The binder covered a largely helical patch on a MarR-family DNA-binding transcriptional regulator from Fructobacillus. At one end of the patch, aromatic rings and a proline offered a greasy surface. From there it ran past a methionine and several small side chains to a stretch rich in positive charge.

Target sequence: MASNEELQAFQNSTSQTFFALYTDWFRQMKSQLRRIGLTHPQVQVLAALQELNLKEDEVTQVMVAKKADIDPMTASAIITKLARADYLDRFPGKKKARTKALRINANGQAHLDEALAILSDFEKDYWKDQNPNRQALIEAAKKSL

The starting design was a 76-residue minibinder: SLKEKIKKMKEYMREMIKNYSFPPWEREIFEDVIEDDDEDLEESLEDAVKVIIYMGRIASEEAEEEALEFLKEVLQ

Co-folded model of the target and the binder:
């Protein structure tokens, strides 16, 4: 049976504080993106797709998943949703018969641009000098990563 | 029918969300799949299969095995 001291050490631990910060950060970011009807995973996929479209002749789902650092199974579901929303186009791949090539379209580009502007403002508001401890944390994290 | 299979899979996903505490980022993906209009039934089925496997995998080893058995039964 865990002691009161052990339970309090857990509740006050650095790991629990990190989890609380992550949860707060994610909740606020989600709230901002809701204004344009995109989720954070959708923005990550669109951003990866746009970057790849600028430098590769043919972009596949596997390439997008790898670029976005997303599990391939969930990347597939996200890409399907974005295609149905008309933010990207899918067409037959040139190299393999069953591979689909992906391209962000004008509608997807416009929504991504708006999302990046929202996230840029959110970055300044959440991590800048409203709380000097947050700014110090992100500077230290940049050095660690 | 594909429609009935997809309906059963969405019910399974909803139960998984009720029974497990998934990280917020993954929950957004799962909820998107559950609420999809399923305009292309084969595509929706494939994505549902992948999501159910992934949900089980990140929930626990037991949940992954149960998810695979569920899929085996539904897809037979």
């Amino acid at each position: 049976m865990a002691s009161n001291e052990e339970l309090q050490a857990f509740q006050n631990s650095t790991s629990q504080t990190f989890f609380a910060l992550y949860t707060d950060w994610f909740r606020q970011m989600k709230s901002q993106l809701r204004r344009i009807g995109l989720t954070h995973p959708q923005v990550q996929v669109l951003a990866a797709l746009q970057e790849l479209n600028l430098k590769e002749d043919e972009v596949t789902q596997v390439m997008v998943a790898k670029k976005a650092d997303i599990d391939p199974m969930t990347a597939s579901a996200i890409i399907t949703k974005l295609a149905r929303a008309d933010y990207l186009d899918r067409f037959p791949g040139k190299k393999k018969a069953r591979t689909k090539a992906l391209r962000i379209n004008a509608n997807g580009q416009a929504h991504l641009d708006e999302a990046l502007a929202i996230l840029s403002d959110f970055e300044k508001d959440y991590w800048k000098d409203q709380n000097p401890n947050r700014q110090a944390l992100i500077e230290a994290a940049k050095k660690s990563l | 029918s594909l429609k009935e299979k997809i309906k059963k899979m969405k019910e399974y996903m909803r139960e998984m969300i009720k029974n497990y505490s998934f990280p917020p980022w993954e929950r957004e993906i799962f909820e998107d799949v559950i609420e999809d209009d399923d305009e292309d039934l084969e595509e929706s089925l494939e994505d549902a299969v992948k999501v159910i496997i992934y949900m089980g995998r990140i929930a626990s080893e037991e949940a992954e095995e149960e998810a695979l058995e569920f899929l085996k039964e539904v897809l037979q």

Every structure and binding change here is a computational prediction, not an observation. Each step mutated the baseline, the best design up to that point, and was compared with it.

## Step 1: Glu43 and Lys50

The binder received lysine in place of Glu43 and phenylalanine in place of Lys50. Glu43 had rested against the target's Thr80 and formed salt bridges with its Arg84 and Arg90, while Lys50 had lain against target Met73 and hydrogen-bonded to Ser76.

The pair was predicted to weaken affinity greatly and was dropped. No reliable bound structure emerged. Lysine facing two arginines may have been repelled, but the mutations' effects could not be separated.

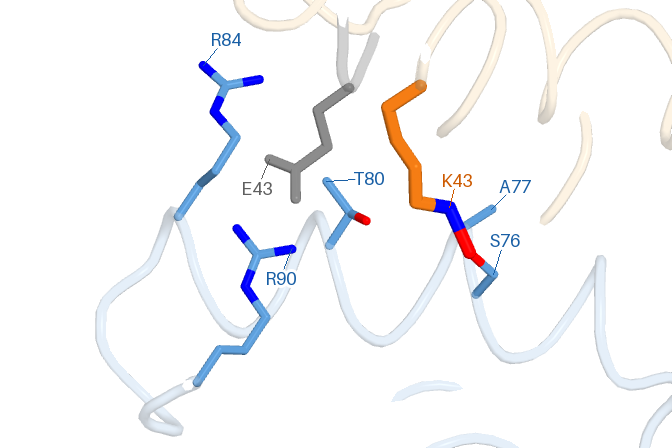
Lysine in place of Glu43 near target Thr80, Arg84 and Arg90, with the old side chain gray, the new one orange and the target's residues blue. Here and below, any dashes link polar atoms that lie close in one sampled model; the discussion ignores those that don't recur across predictions.

## Step 2: Pro24 and Arg57

Next came isoleucine in place of Pro24 and glutamate in place of Arg57. The proline had sat against the target's Tyr22 and Phe26, and the arginine had only grazed its Asp71 and Met73.

The computed verdict was strongly destabilizing for binding, and both were discarded. The binder's placement became uncertain. Isoleucine may have fitted the aromatic rings poorly, or glutamate may have been repelled by Asp71.

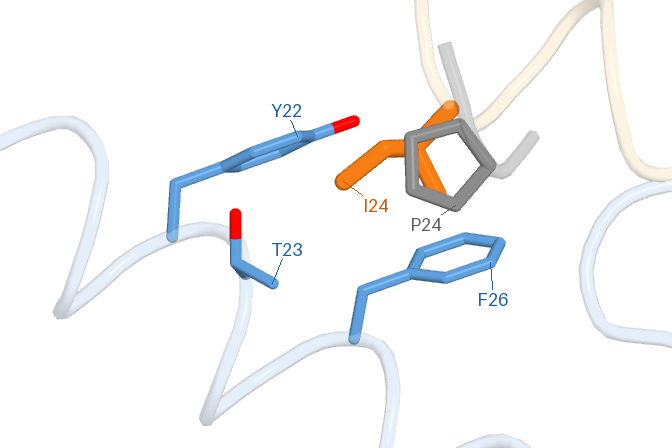
Isoleucine in place of Pro24, beside target Tyr22, Thr23 and Phe26.

## Step 3: Glu43

This step put arginine in place of Glu43, the binder's salt-bridge partner for target Arg84 and Arg90.

Affinity was expected to decrease, so the glutamate stayed. No dependable structure of the complex was obtained. As with lysine, positive charge probably suited this basic surface badly.

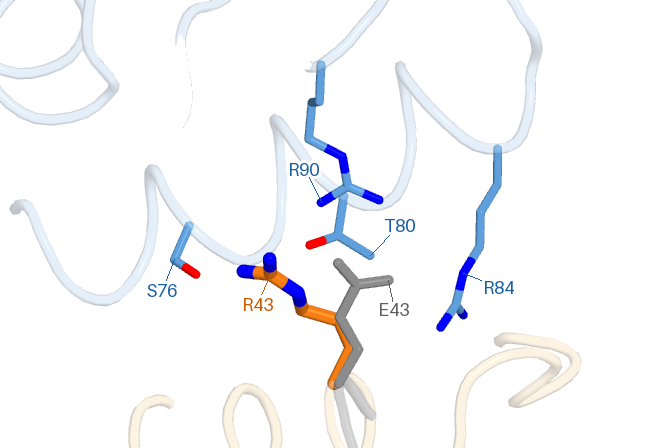
Arginine in place of Glu43, near target Thr80, Arg84 and Arg90.

## Step 4: Asp36

A binder loop took glutamate in place of Asp36, which had formed a salt bridge with the target's Arg84.

The target was predicted to find this an essentially unchanged partner, and the baseline stood. The longer side chain paired with both Lys81 and Arg84 on the target, and binder Asp32 also paired with Lys81, but binder Glu28 lost its bridge to target Lys30. Exposed salt bridges compete with water, which may be why the exchange mattered little.

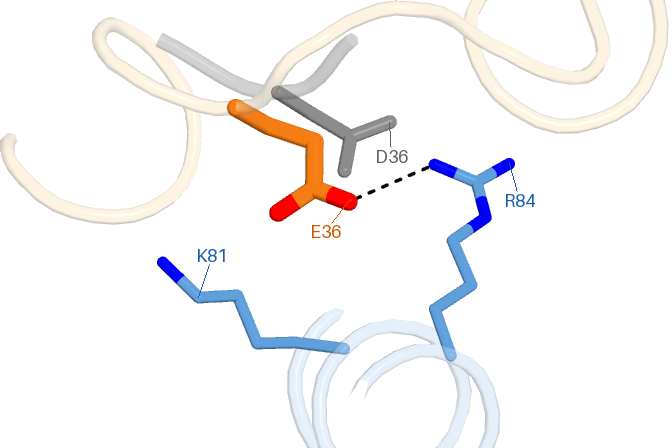
Glutamate in place of Asp36, with target Lys81 and Arg84.

## Step 5: Asp36

Asparagine in place of Asp36 removed the charge that had paired with target Arg84.

In the model, the complex formed about as readily, and the mutation was not kept. Asn36 leaned on target Lys81, and binder Asp37 picked up a backbone hydrogen bond with Arg84, while some polar contacts elsewhere disappeared. The original salt bridge seemed dispensable.

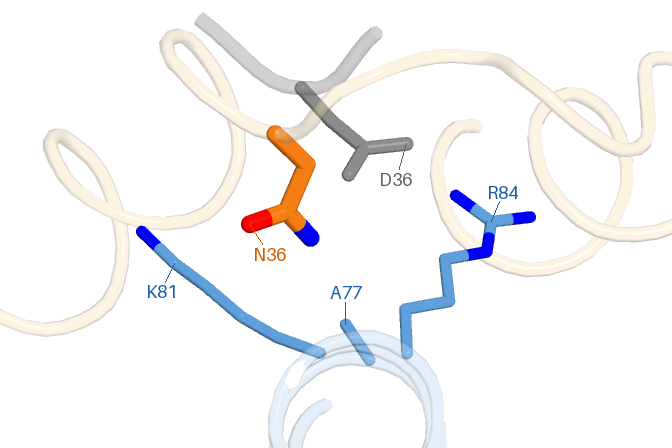
Asparagine in place of Asp36, near target Ala77, Lys81 and Arg84.

## Step 6: Glu28

The binder's second helix received aspartate in place of Glu28, which had touched the target's Phe26, Lys30 and Thr39 and made a salt bridge with that lysine.

This left predicted affinity about as it was, and the baseline did not move. Aspartate kept all those contacts, so a shorter acid apparently served equally well.

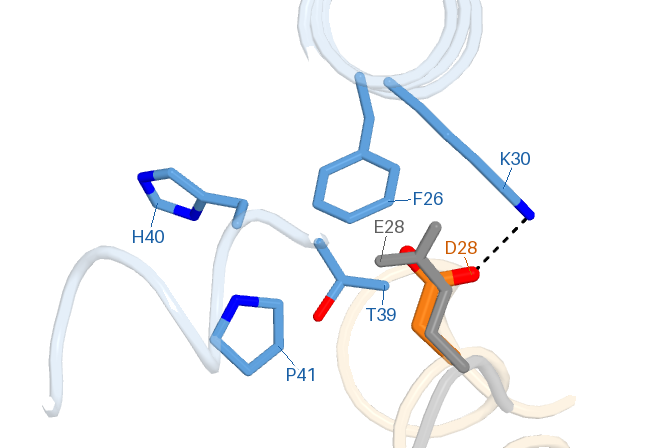
Aspartate in place of Glu28, among target Phe26, Lys30 and Thr39.

## Step 7: Tyr54

The fourth helix took arginine in place of Tyr54, whose ring had lain against target Asp71 and Thr74.

The mutation was computed to be strongly destabilizing for binding and was set aside. The model could not place the binder reliably. Arginine might have paired with Asp71, but this baseline perhaps depended on the ring's firm packing.

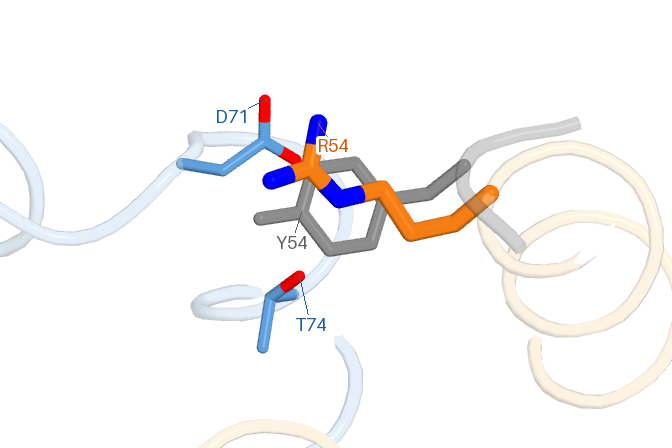
Arginine in place of Tyr54, near target Asp71 and Thr74.

## Step 8: Trp25

Here the mutation was phenylalanine in place of Trp25. The tryptophan had nestled among the target's Phe26, His40, Pro41 and Ile70, with a hydrogen bond to His40.

Affinity was expected to increase, and this design became the baseline. Phe25 gave up the hydrogen bond but kept those neighbors and added target Gln44. Binder Glu28 now touched target Pro41 and hydrogen-bonded to the backbone of His40. The smaller ring probably let the helix settle more snugly.

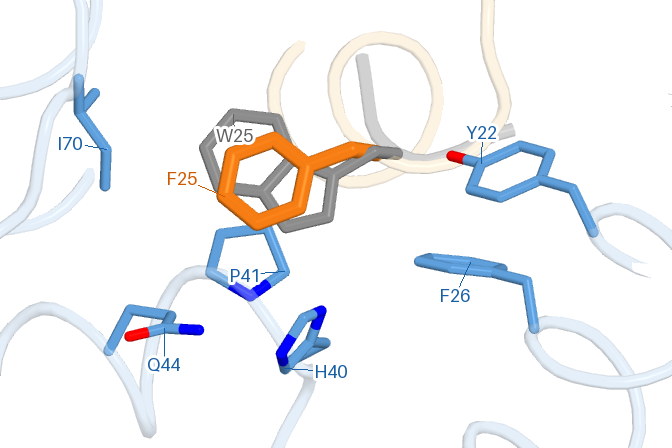
Phenylalanine in place of Trp25, among target Phe26, His40, Pro41, Gln44 and Ile70.

## Step 9: Pro24 and Phe25

Two neighbors changed together, with phenylalanine in place of Pro24 and leucine in place of Phe25. Pro24 had touched target Tyr22 and Phe26, and Phe25 had filled the pocket between the target's Phe26 and Ile70.

The result was a looser partner by prediction, and neither was kept. Phe24 added target Thr23, but Leu25 reached only Pro41, and binder Glu28 lost its bond to the His40 backbone. An underfilled pocket was a plausible cause, though a bulky ring at 24 may also have interfered.

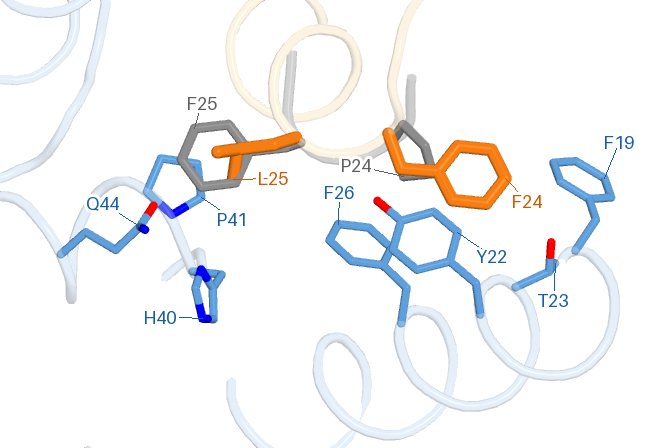
Phenylalanine in place of Pro24 and leucine in place of Phe25, with target Tyr22, Thr23, Phe26 and Pro41.

## Step 10: Glu28

This step placed leucine in place of Glu28, which had touched target Phe26, Lys30, Thr39 and Pro41 and bonded to the His40 backbone.

The modelled complex formed less readily, so the glutamate remained. Leucine kept most of the packing but lost Thr39 and the hydrogen bond. Since aspartate had been tolerated earlier, the site seemed to favor an acidic group over a greasy one.

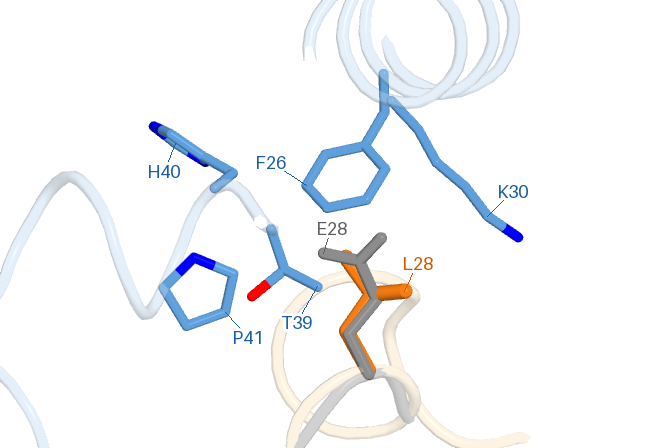
Leucine in place of Glu28, with target Phe26, Lys30, Thr39, His40 and Pro41.

## Step 11: Val51

The binder took alanine in place of Val51, which had only brushed the target's Ala77.

This weakened predicted affinity and was dropped. Alanine made no lasting contact with the target, and binder Glu28 again lost its bond to the His40 backbone. Valine may have braced the binder's helices, since so faint a contact hardly explained the loss.

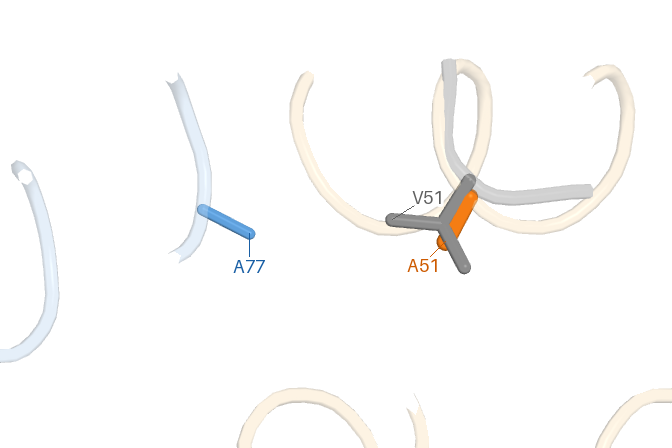
Alanine in place of Val51, near target Ala77.

## Step 12: Phe25 and Ile53

This step combined methionine in place of Phe25 with tyrosine in place of Ile53. Phe25 had occupied the pocket around target His40 and Pro41, and Ile53 had rested on target Met73.

The computed effect on binding was strongly destabilizing, and the pair was abandoned. There was no trustworthy bound structure. Flexible methionine may have replaced the ring poorly, or tyrosine may have crowded Met73.

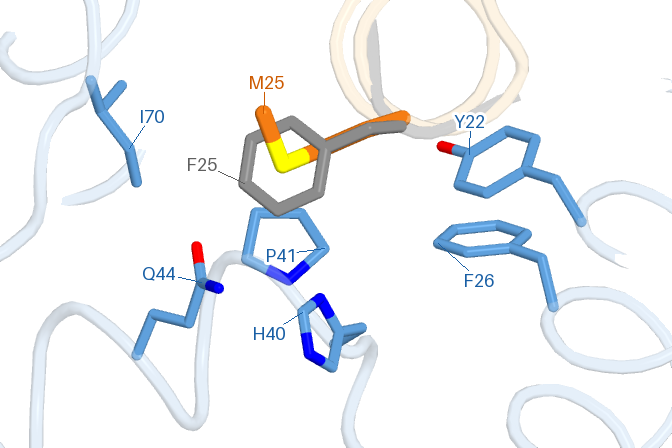
Methionine in place of Phe25, with target Phe26, His40, Pro41, Gln44 and Ile70.

## Step 13: Asp36

The loop received serine in place of Asp36, the salt-bridge partner of target Arg84.

Affinity was expected to stay put, and the baseline held. Serine just skimmed target Lys81 and Arg84, while binder Asp37 gained a backbone hydrogen bond with Arg84. Once more, the charge at 36 looked optional.

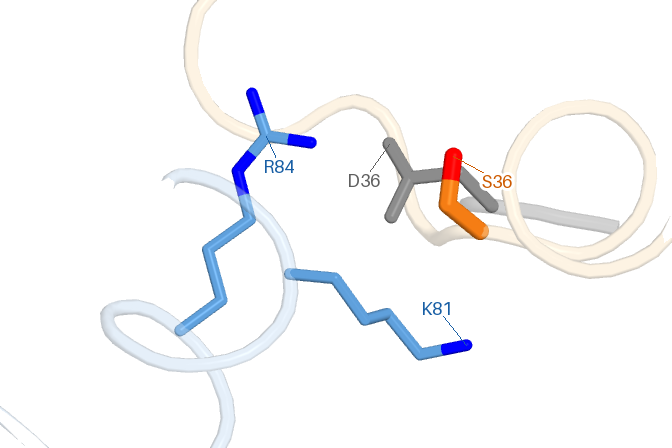
Serine in place of Asp36, near target Lys81 and Arg84.

## Step 14: Ile29

The second helix took leucine in place of Ile29, which had fitted against the target's Pro41, Thr74 and Ile78.

The target was predicted to find this a far looser partner, so isoleucine stayed. The binder no longer had a well-defined position. The two side chains are equal in size but branch at different points, which suggested that shape mattered here.

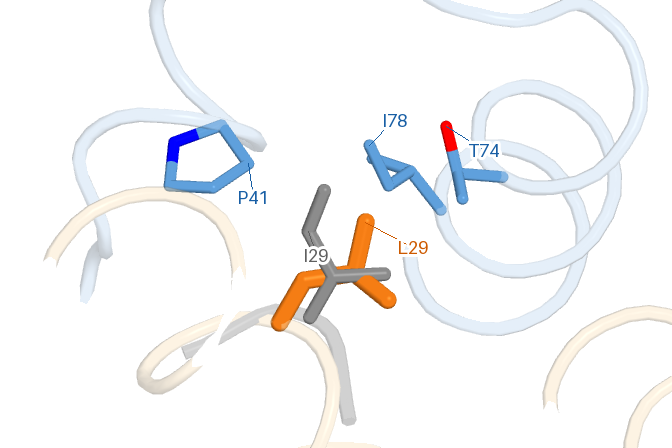
Leucine in place of Ile29, with target Pro41, Thr74 and Ile78.

## Step 15: Asp36 and Glu61

Serine in place of Asp36 returned, now with proline in place of Glu61. Asp36 had paired with target Arg84, whereas Glu61, in the fifth helix, had no persistent target contact.

The modelled complex formed more readily, and both mutations entered the baseline. Ser36 grazed target Lys81, binder Asp37 again made its backbone bond with Arg84, and Pro61 stayed clear of the target. Serine alone had been neutral, which pointed to the proline or the combination. Proline may have stiffened the start of its helix, but the contacts offered no explanation.

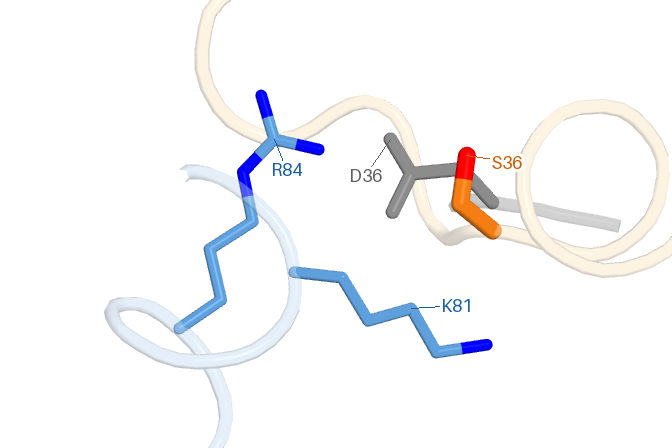
Serine in place of Asp36, beside target Lys81 and Arg84.

## Step 16: Tyr54

Arginine in place of Tyr54 was tried on the new baseline, where the ring still lay against target Asp71 and Thr74.

This time predicted affinity was left about as it was, and tyrosine was retained. Arg54 kept both neighbors and formed a salt bridge with Asp71. Elsewhere, binder Asp32 gained a backbone bond with target Lys81 and binder Asp40 met Arg84, while binder Glu43 let go of Thr80 and Arg90. The contrast with step 7 suggested that the intervening mutations had made the binder less reliant on the ring.

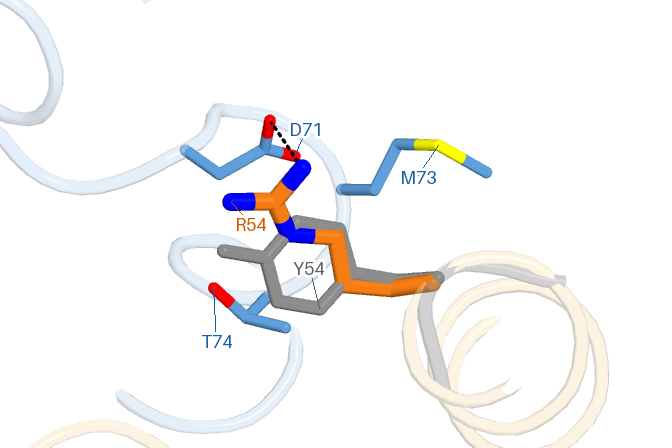
Arginine in place of Tyr54, with target Asp71, Met73 and Thr74.

## Step 17: Ala48

The fourth helix received valine in place of Ala48, which had made no lasting contact with the target.

The computed verdict was strongly stabilizing for binding, and the mutation joined the baseline. Val48 also stayed off the target. Binder Ser36 gained a hydrogen bond to target Lys81, and Asp32, Asp40 and Glu43 shifted their contacts as in step 16. Those shifts had brought no net gain there, so better packing within the binder was a plausible, unproven reason.

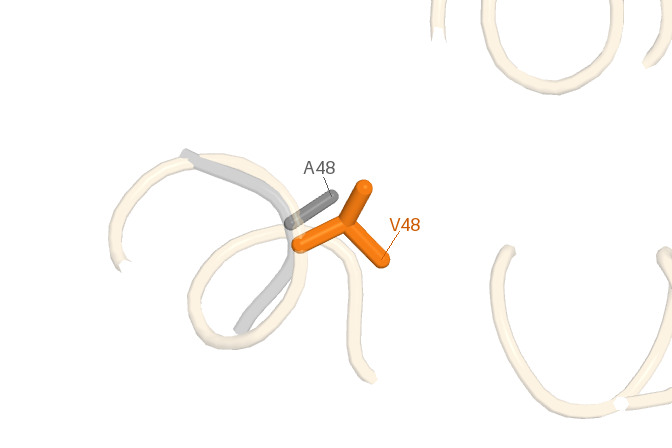
Valine in place of Ala48, with no target residue close enough to be drawn.

## Step 18: Ile29

This step put threonine in place of Ile29, which had been seated against target Pro41, Thr74 and Ile78.

Affinity was expected to fall sharply, and the mutation was discarded. Threonine touched target Pro41 and Ile70 but lost Thr74 and Ile78. It branches like isoleucine but is smaller and polar. Taken with the leucine result, this suggested that the site needed both isoleucine's shape and its greasy bulk.

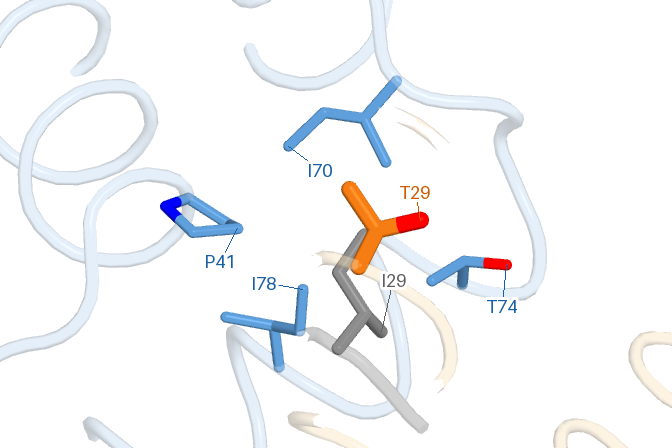
Threonine in place of Ile29, with target Pro41, Ile70, Thr74 and Ile78.

## What the target wants

The best design carried Phe25, Ser36, Val48 and Pro61. It was predicted to bind far better than the starting design, with a confidently modelled interface.

Its sequence: SLKEKIKKMKEYMREMIKNYSFPPFEREIFEDVIESDDEDLEESLEDVVKVIIYMGRIASPEAEEEALEFLKEVLQ

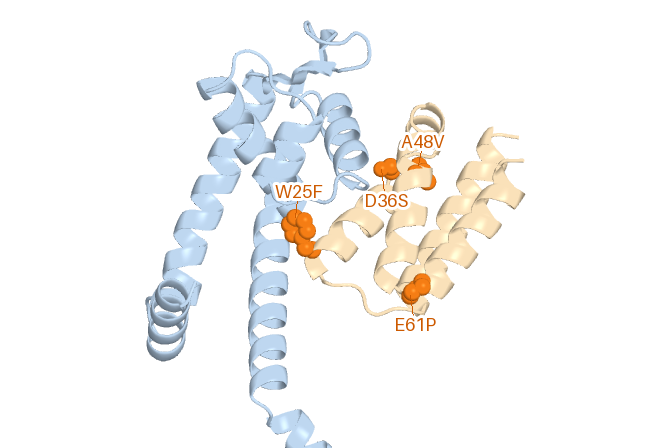
The whole final complex, with the target pale blue, the binder pale orange and the side chains that differ from the start as orange spheres.

The predictions favor a closely fitted hydrophobic anchor on the binder's second helix: phenylalanine at 25 for the pocket around target Phe26, His40 and Pro41, and isoleucine at 29 against target Pro41, Thr74 and Ile78. Binder Pro24 covered target Tyr22 and Phe26, and Lys50, Ile53 and Tyr54 covered target Met73. Positions 24, 50 and 53 were only changed in pairs, so their needs remain uncertain, while 54 tolerated arginine in one background only.

Around that anchor, the predictions favor acids. Binder Glu28 met the target's His40 backbone, Glu31 its Lys30, Asp32 its Lys81, Asp40 and Glu43 its Arg84, and Asp47 its Ser76 and Thr80. Position 36 accepted several polar side chains. Just behind the interface, valine was preferred to alanine at both 48 and 51, and proline at 61 helped in the company of Ser36.

The computed results argue against positive charge at 43, leucine at 28, and even modest departures from isoleucine at 29.